# Binder design against an archaeal aspartate carbamoyltransferase regulatory chain

The starting design is a 76-residue minibinder that lays a strand and two helices against the regulatory chain of an archaeal aspartate carbamoyltransferase.

Starting binder: GIIIKDNKLIPKSENGQLIIVAGVPDDIPYEELKRLFKEQIEAYEKQAKKNEDSEDKDLYLNFAGLHKALVKALSQ

Target: MAKDIRITPIKNGTAIDHLNTGSAYKILEVLDLRDFTVTVGMNVESRKMGKKDIMFIEGRELSKNELNTIALVGKGATINIIRDAEIKNKSELGYPESVEGIMKCINPKCITNAERIPAKFQIRKEPLEAKCFYCEMRMGEKEIISSIKSD

Co-folded model of the target and the binder:
């Protein structure tokens, strides 16, 4: 059966630009992108950064939780909506004020680890820090990144 | 870089650059994929020319480059 080949090339979807080198690898580790066609360029040329990582996710917009995960892992990333090989919309990701359901609290006694309640955190910047809404445990950047769910 | 082995796209480091593709459909003939990627190269190079003075130029050229690497892999 002949296939609609137009939907397979990098043409329509979401581009994540301006990732520090290595960030695309981390995003692949922590996001579940198994249902998407994803193309990743690592260590590509950038006039702004010298070198950068880029990602392209075919055909779908990213969820709020996926965007929040990218914001935490890939600080300063730019989201580009691509339609017919043209950038139609561009926005810069900032840290969200809060996140829910994307990372675990490091306190094993937190109710969110005992009751299967989505953990919720207030995010502060400079430096990056998350404070659990339930047990008030504070998590720095390293703990945040290692605690992001990957299912 | 990227190579094709056993009908799968496998990343290969080349000049410190790595390309990873996941979820490529198995049922598209390689010659048709190659043709489409060449069309995308032309489209993105055209966009880069139209946007010479914009930040967007880099991203367009990056996309053209990714498709060139895919064509190369499909041609081996």
């Amino acid at each position: 059966m002949a296939k609609d080949i137009r939907i397979t090339p990098i043409k329509n979807g979401t581009a994540i630009d301006h990732l520090n080198t290595g960030s695309a690898y981390k995003i692949l580790e922590v996001l579940d992108l198994r249902d998407f066609t994803v193309t990743v360029g690592m260590n590509v040329e950038s006039r702004k950064m010298g070198k950068k990582d880029i990602m392209f996710i075919e055909g779908r917009e990213l969820s709020k939780n996926e965007l929040n995960t990218i914001a935490l892992v890939g600080k300063g990333a730019t989201i580009n909506i691509i339609r017919d090989a043209e950038i139609k919309n561009k926005s810069e990701l900032g840290y969200p004020e809060s996140v829910e359901g994307i990372m675990k609290c490091i306190n094993p006694k937190c109710i969110t680890n005992a009751e299967r309640i989505p953990a919720k955190f207030q995010i502060r910047k400079e430096p990056l820090e998350a404070k659990c809404f339930y047990c008030e445990m504070r998590m720095g950047e390293k703990e945040i990144i290692s605690s992001i769910k990957s299912d | 870089g990227i190579i094709i082995k056993d009908n799968k796209l496998i990343p290969k480091s080349e000049n410190g650059q790595l390309i990873i593709v996941a979820g490529v459909p198995d049922d598209i003939p390689y010659e048709e994929l190659k043709r489409l990627f060449k069309e995308q190269i032309e489209a993105y190079e055209k966009q880069a020319k139209k946007n010479e003075d914009s930040e967007d130029k880099d991203l367009y050229l990056n996309f053209a480059g990714l498709h060139k690497a895919l064509v190369k892999a499909l041609s081996q």

In the binder's third strand, L18, I20 and A22 pair backbone to backbone with target M42, V40 and V38. Its first helix meets the target loop around P9 and I10, while its second sets L59, N62 and F63 against the target sheet around I54. All structures and binding effects described here are computed, not measured in a laboratory.

## Design 1: A22L

With A22L, predicted binding is stronger than for the starting design. This binder strand position keeps its backbone hydrogen bond to target V38, and leucine adds side-chain contact with the same valine. The larger nonpolar group probably covers surface that alanine cannot reach. This design becomes the reference, the basis for further changes.

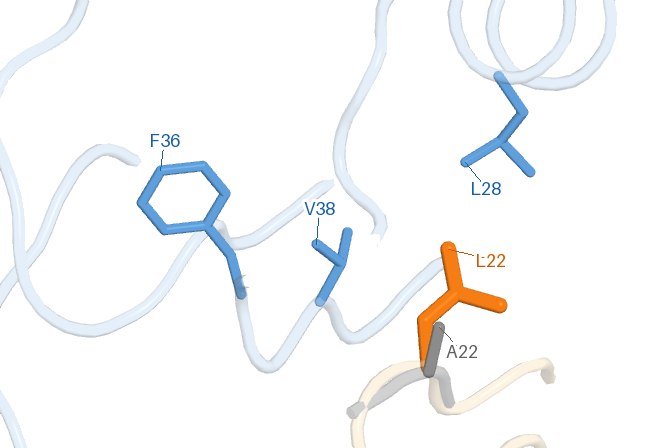
A22L near target L28, F36 and V38, with the old side chain gray, the new one orange and target residues blue. Only one of the repeated predictions is pictured each time, with dashes for its possible hydrogen bonds; only those that persist from model to model count as bonds in the text.

## Design 2: L22I

L22I leaves predicted binding about the same. Isoleucine retains both the backbone bond and the nonpolar contact with target V38, suggesting that either branched shape suits the site. The reference keeps leucine.

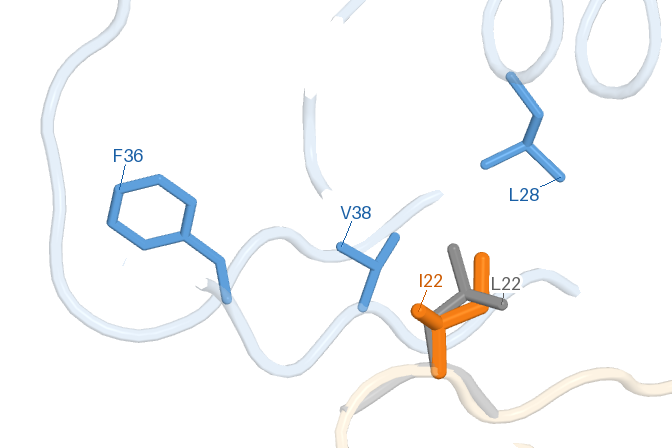
L22I beside target L28, F36 and V38.

## Design 3: L18I/N51Q/D53E/D58E

The L18I/N51Q/D53E/D58E design is predicted to bind more tightly. On the binder strand, I18 maintains the pairing with target M42 and also reaches target Y25. In the second helix, binder E58 trades aspartate's salt bridge to target R47 for one to K52, touches S46 and hydrogen-bonds to the R47 backbone.

Binder loop positions 51 and 53 make no lasting contact before or after. Glutamate's longer reach and the added strand packing are plausible causes, but neither is isolated. All four changes enter the reference.

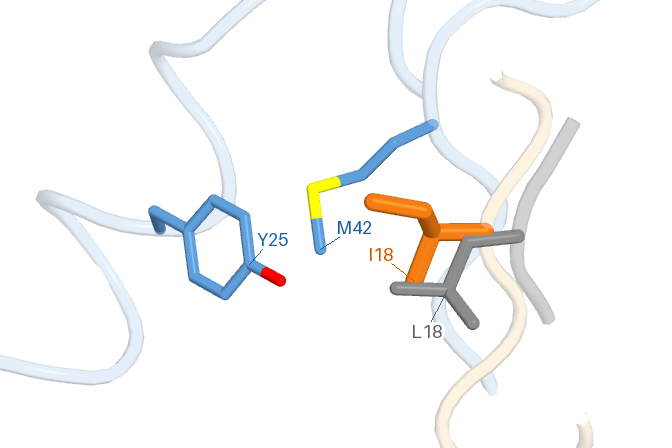
L18I next to target Y25 and M42.

## Design 4: L22P

L22P is expected to hurt binding severely. In the reference, binder L22 lies against target L33 and V38. Proline touches target T37 and V38 but loses the backbone bond to V38, and the neighboring bond between binder I20 and target V40 also disappears. Proline lacks an amide hydrogen and restricts the backbone, which likely disrupts strand pairing. Leucine stays.

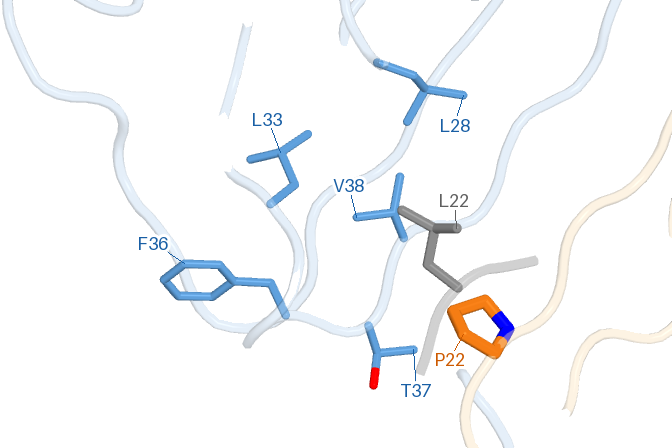
L22P among target L28, L33, F36, T37 and V38.

## Design 5: I20G

Predicted binding is weaker with I20G. The binder strand's backbone bond to target V40 survives, but the side-chain contact with target M42 is gone. Glycine offers less nonpolar surface and makes a strand more flexible, and either effect could outweigh the contacts gained elsewhere. The change is dropped.

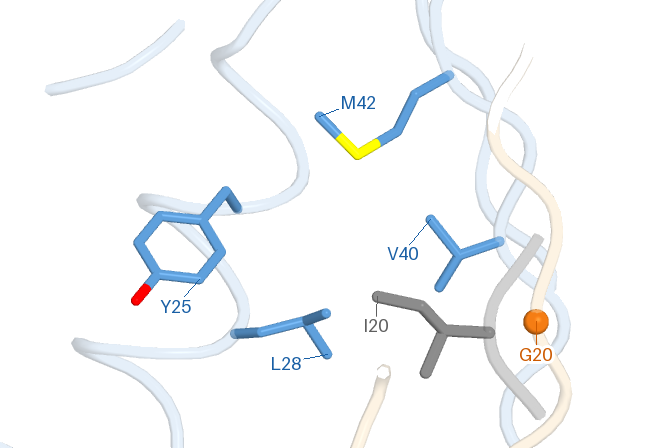
I20G with target Y25, L28, V40 and M42.

## Design 6: L59K

The L59K design is predicted to bind much more weakly. Leucine in the binder's second helix rests against target D17 and I54. Lysine forms a salt bridge with D17 and touches target N80, but leaves I54, while binder N62 loses its bond to the target E45 backbone. The new charge pair apparently cannot repay the lost packing and the cost of partly burying a charge. The reference retains L59.

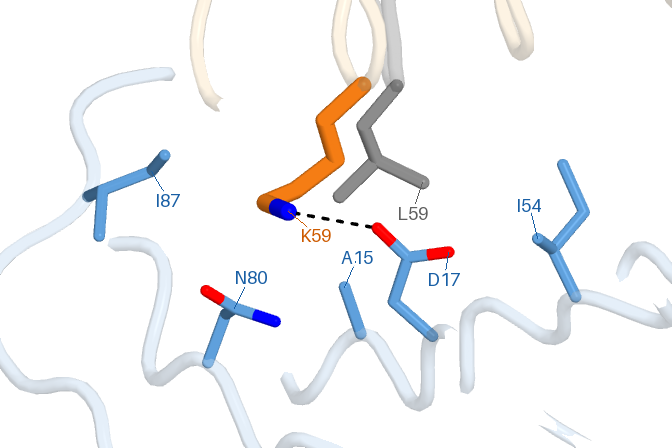
L59K near target A15, D17, I54, N80 and I87.

## Design 7: N7D/Q17N/E58D/N62T

Together, N7D/Q17N/E58D/N62T make predicted binding much weaker. In the second helix, binder T62 still touches target I54 but lacks asparagine's hydrogen bonds to target K52 and the E45 backbone. Binder D58 regains a salt bridge to target R47, giving up S46, K52 and the R47 backbone.

Binder N17 preserves the contact with target V44, and loop position 7 remains off the interface. Loss of the polar network at binder positions 58 and 62 is the likeliest cause, though individual effects cannot be separated. None of the changes is kept.

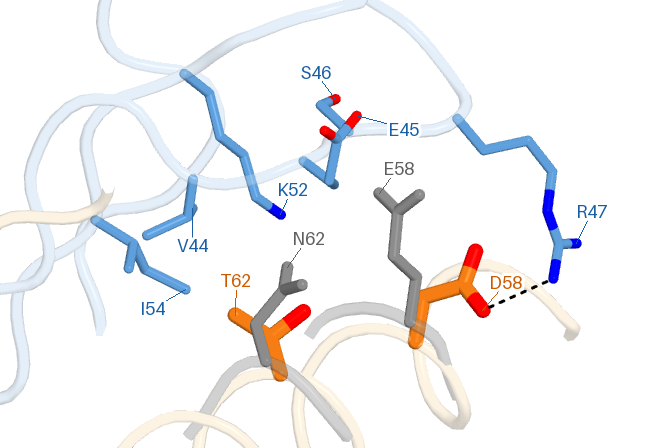
N62T and E58D with target V44, E45, S46, R47, K52 and I54.

## Design 8: N7G/I19R/V21A/L22M

N7G/I19R/V21A/L22M is expected to hurt binding greatly. Binder positions 19 and 21 only graze the target before and after, and position 7 has no stable contact. Binder M22, however, meets target I7 in place of L33 and V38, and the backbone bonds to target V38, V40 and M42 all vanish. The strand appears to have shifted out of its pairing, although no single change can be blamed. The reference stands.

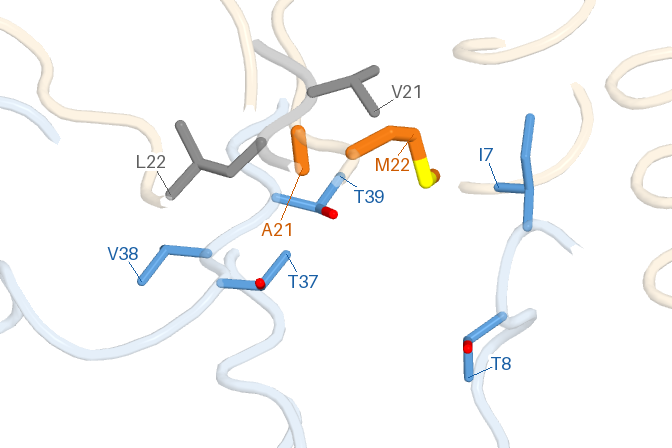
L22M and V21A near target I7, T8, T37, V38 and T39, with the old binder laid onto the new pose.

## Design 9: P11Y/A43G

Predicted binding is stronger with P11Y/A43G. Binder position 11, in the second strand, makes no persistent target contact as either residue. In the first helix, binder A43 brushes target P9 and I10, whereas glycine brushes only I10.

Elsewhere, binder I28, L36 and F63 gain contacts with target A2, I5 and T39, respectively, and binder Q40 loses its bond to the target I10 backbone. Contacts at the changed sites do not explain the gain, which may reflect a small adjustment in how the binder sits. Both changes join the reference.

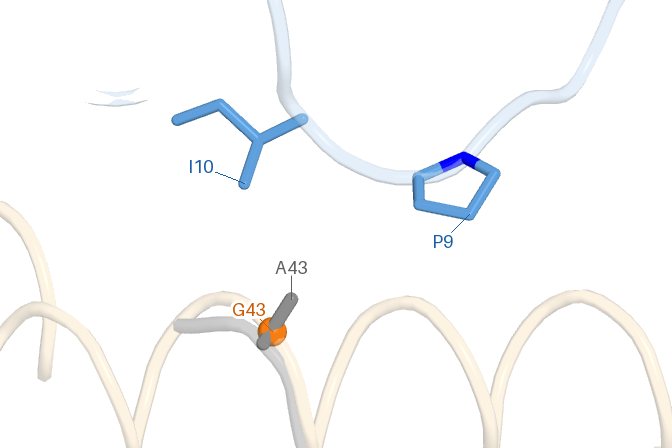
A43G beside target P9 and I10.

## Design 10: I20L/I28T/L36I/D56E

The I20L/I28T/L36I/D56E design is predicted to bind about as tightly as the reference. Binder L20 keeps the backbone bond to target V40 and adds packing there, while loop residue T28 holds target I5 but loses A2. In the helices, binder I36 still meets target I5 and I7, and binder E56 preserves the salt bridge to target K90. These mostly conservative changes seem to maintain the existing chemistry and are not adopted.

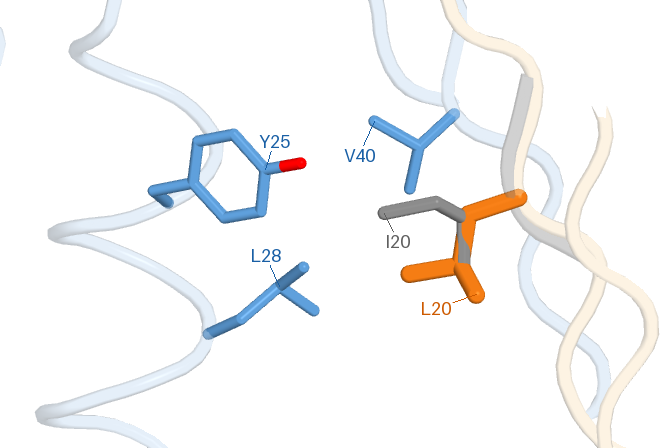
I20L near target Y25, L28 and V40.

## Design 11: G16H

G16H has essentially no effect on predicted binding. This binder strand position hydrogen-bonds to target N43 through its backbone, which histidine can do as well as glycine. The added ring finds no further partner, and G16 remains.

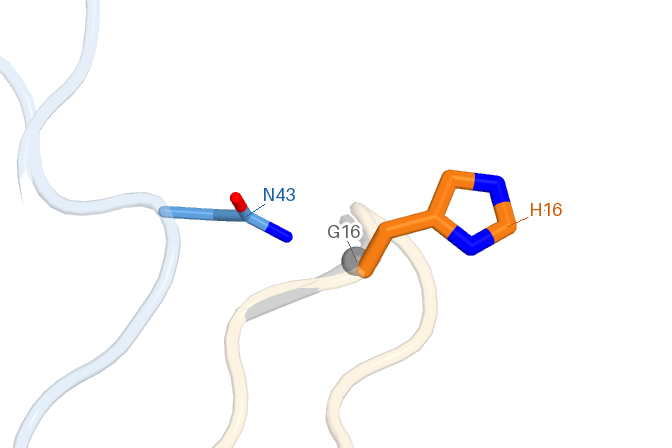
G16H next to target N43.

## Design 12: Y60N

With Y60N, predicted binding is about unchanged. Tyrosine in the binder's second helix touches target I10 and I87 and bonds to the A85 backbone, whereas asparagine makes no sustained contact. A new salt bridge between binder E53 and target R47 may compensate, or the tyrosine may contribute less than its contacts suggest. The reference keeps Y60.

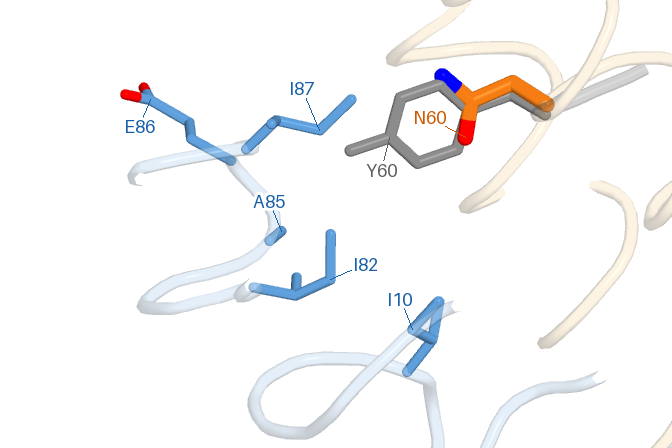
Y60N with target I10, I82, A85, E86 and I87.

## Design 13: I18N

I18N is expected neither to help nor to hurt binding. Asparagine retains the backbone pairing and packing with target M42, which binder I20 now also touches. This strand position seems to depend more on its backbone than on a nonpolar side chain. The change is not carried forward.

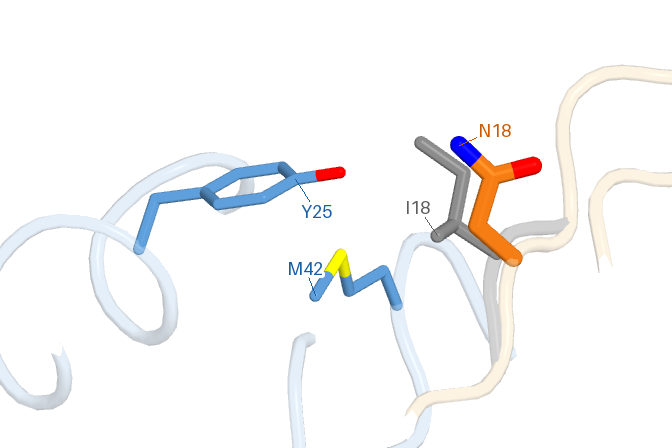
I18N beside target Y25 and M42.

## Design 14: L22E/E58I/L59E/H67A

Predicted binding is far weaker for L22E/E58I/L59E/H67A. Binder E59 leaves target I54 and, despite a hydrogen bond to target N80, puts a negative charge close to target D17. Binder I58 loses the contacts with target S46, R47 and K52. Binder E22 stays paired with target V38 but no longer reaches L33, and binder A67 loses a marginal contact with target T39.

Repulsion, lost polar bonds and charge on a nonpolar patch could all contribute. The whole set is discarded.

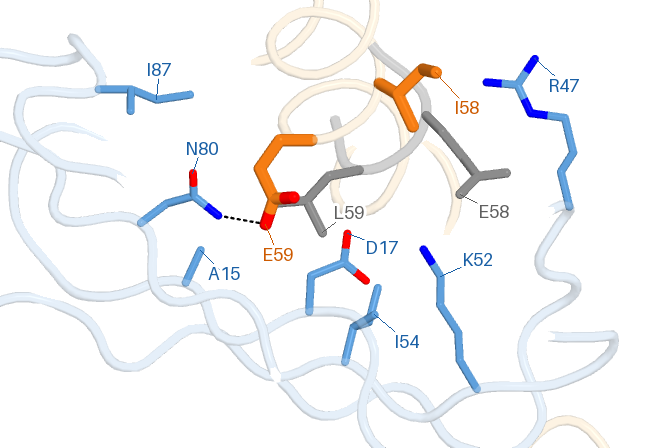
L59E and E58I among target D17, R47, K52, I54, N80 and I87.

## Design 15: I18E/Q47E

I18E/Q47E leaves predicted binding roughly level with the reference. Binder E18 keeps its interactions with target M42 and hydrogen-bonds to target Y25, while binder E47, in the first helix, touches target A85 as glutamine does. The new bond may only offset the cost of removing water from glutamate. Neither change is retained.

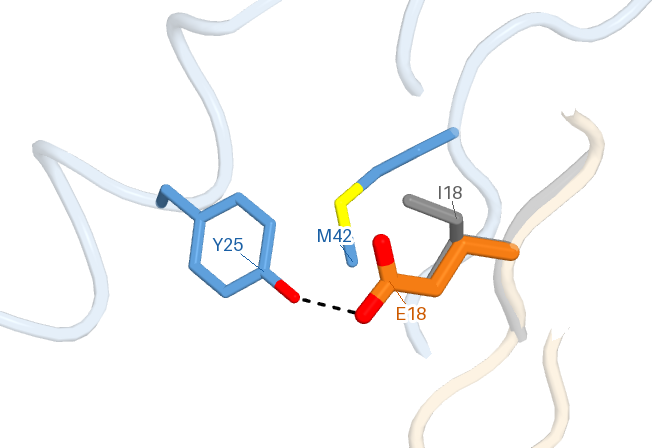
I18E near target Y25 and M42.

## Design 16: L66F

The L66F design is predicted to bind about equally well. In the binder's second helix, phenylalanine keeps leucine's contacts with target G41 and I54 and extends to V44. Binder E58 and L59 lose contact with target S46 and D17, respectively, so gains and losses may cancel. Leucine remains.

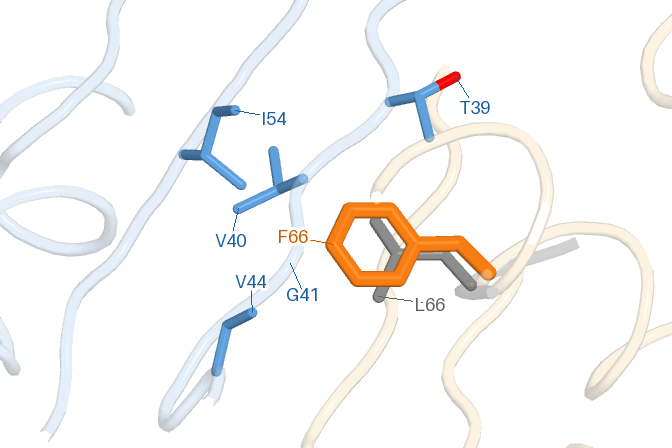
L66F with target T39, V40, G41, V44 and I54.

## Final design and target preferences

Design 9 is the best overall. It carries P11Y/L18I/A22L/A43G/N51Q/D53E/D58E, has a confidently modelled interface and is predicted to bind much more tightly than the starting design.

Final binder: GIIIKDNKLIYKSENGQIIIVLGVPDDIPYEELKRLFKEQIEGYEKQAKKQEESEDKELYLNFAGLHKALVKALSQ

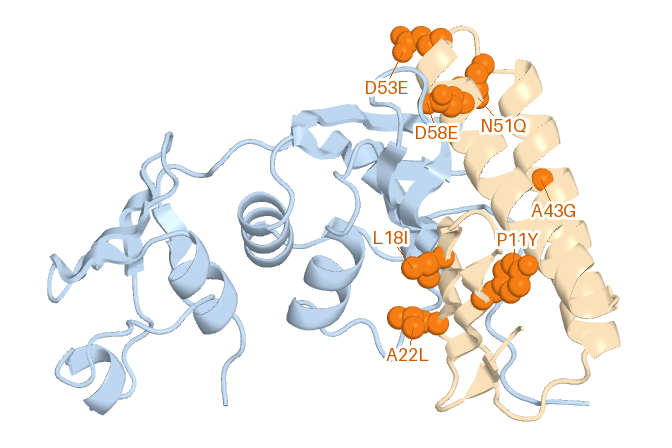
The final complex, with the target pale blue, the binder pale orange and side chains that differ from the start as orange spheres.

The predictions favor a binder strand whose positions 18, 20 and 22 pair with target M42, V40 and V38. Leucine or isoleucine suits binder positions 20 and 22, while position 18 also accepts asparagine or glutamate.

On the binder's second helix, they favor nonpolar L59 against target I54, alongside F63, which is never varied, and leucine or phenylalanine at 66. Binder E58 and N62 supply polar bonds to target K52 and the backbone of E45 and R47, though their support comes only from combined changes. Binder positions 16 and 60 tolerate the replacements tried.

The predictions argue against proline at binder position 22, glycine at 20 and lysine at 59. They also disfavor combinations that unpair the strand, dismantle the polar network at 58 and 62, or put acidic side chains at the nonpolar sites 22 and 59.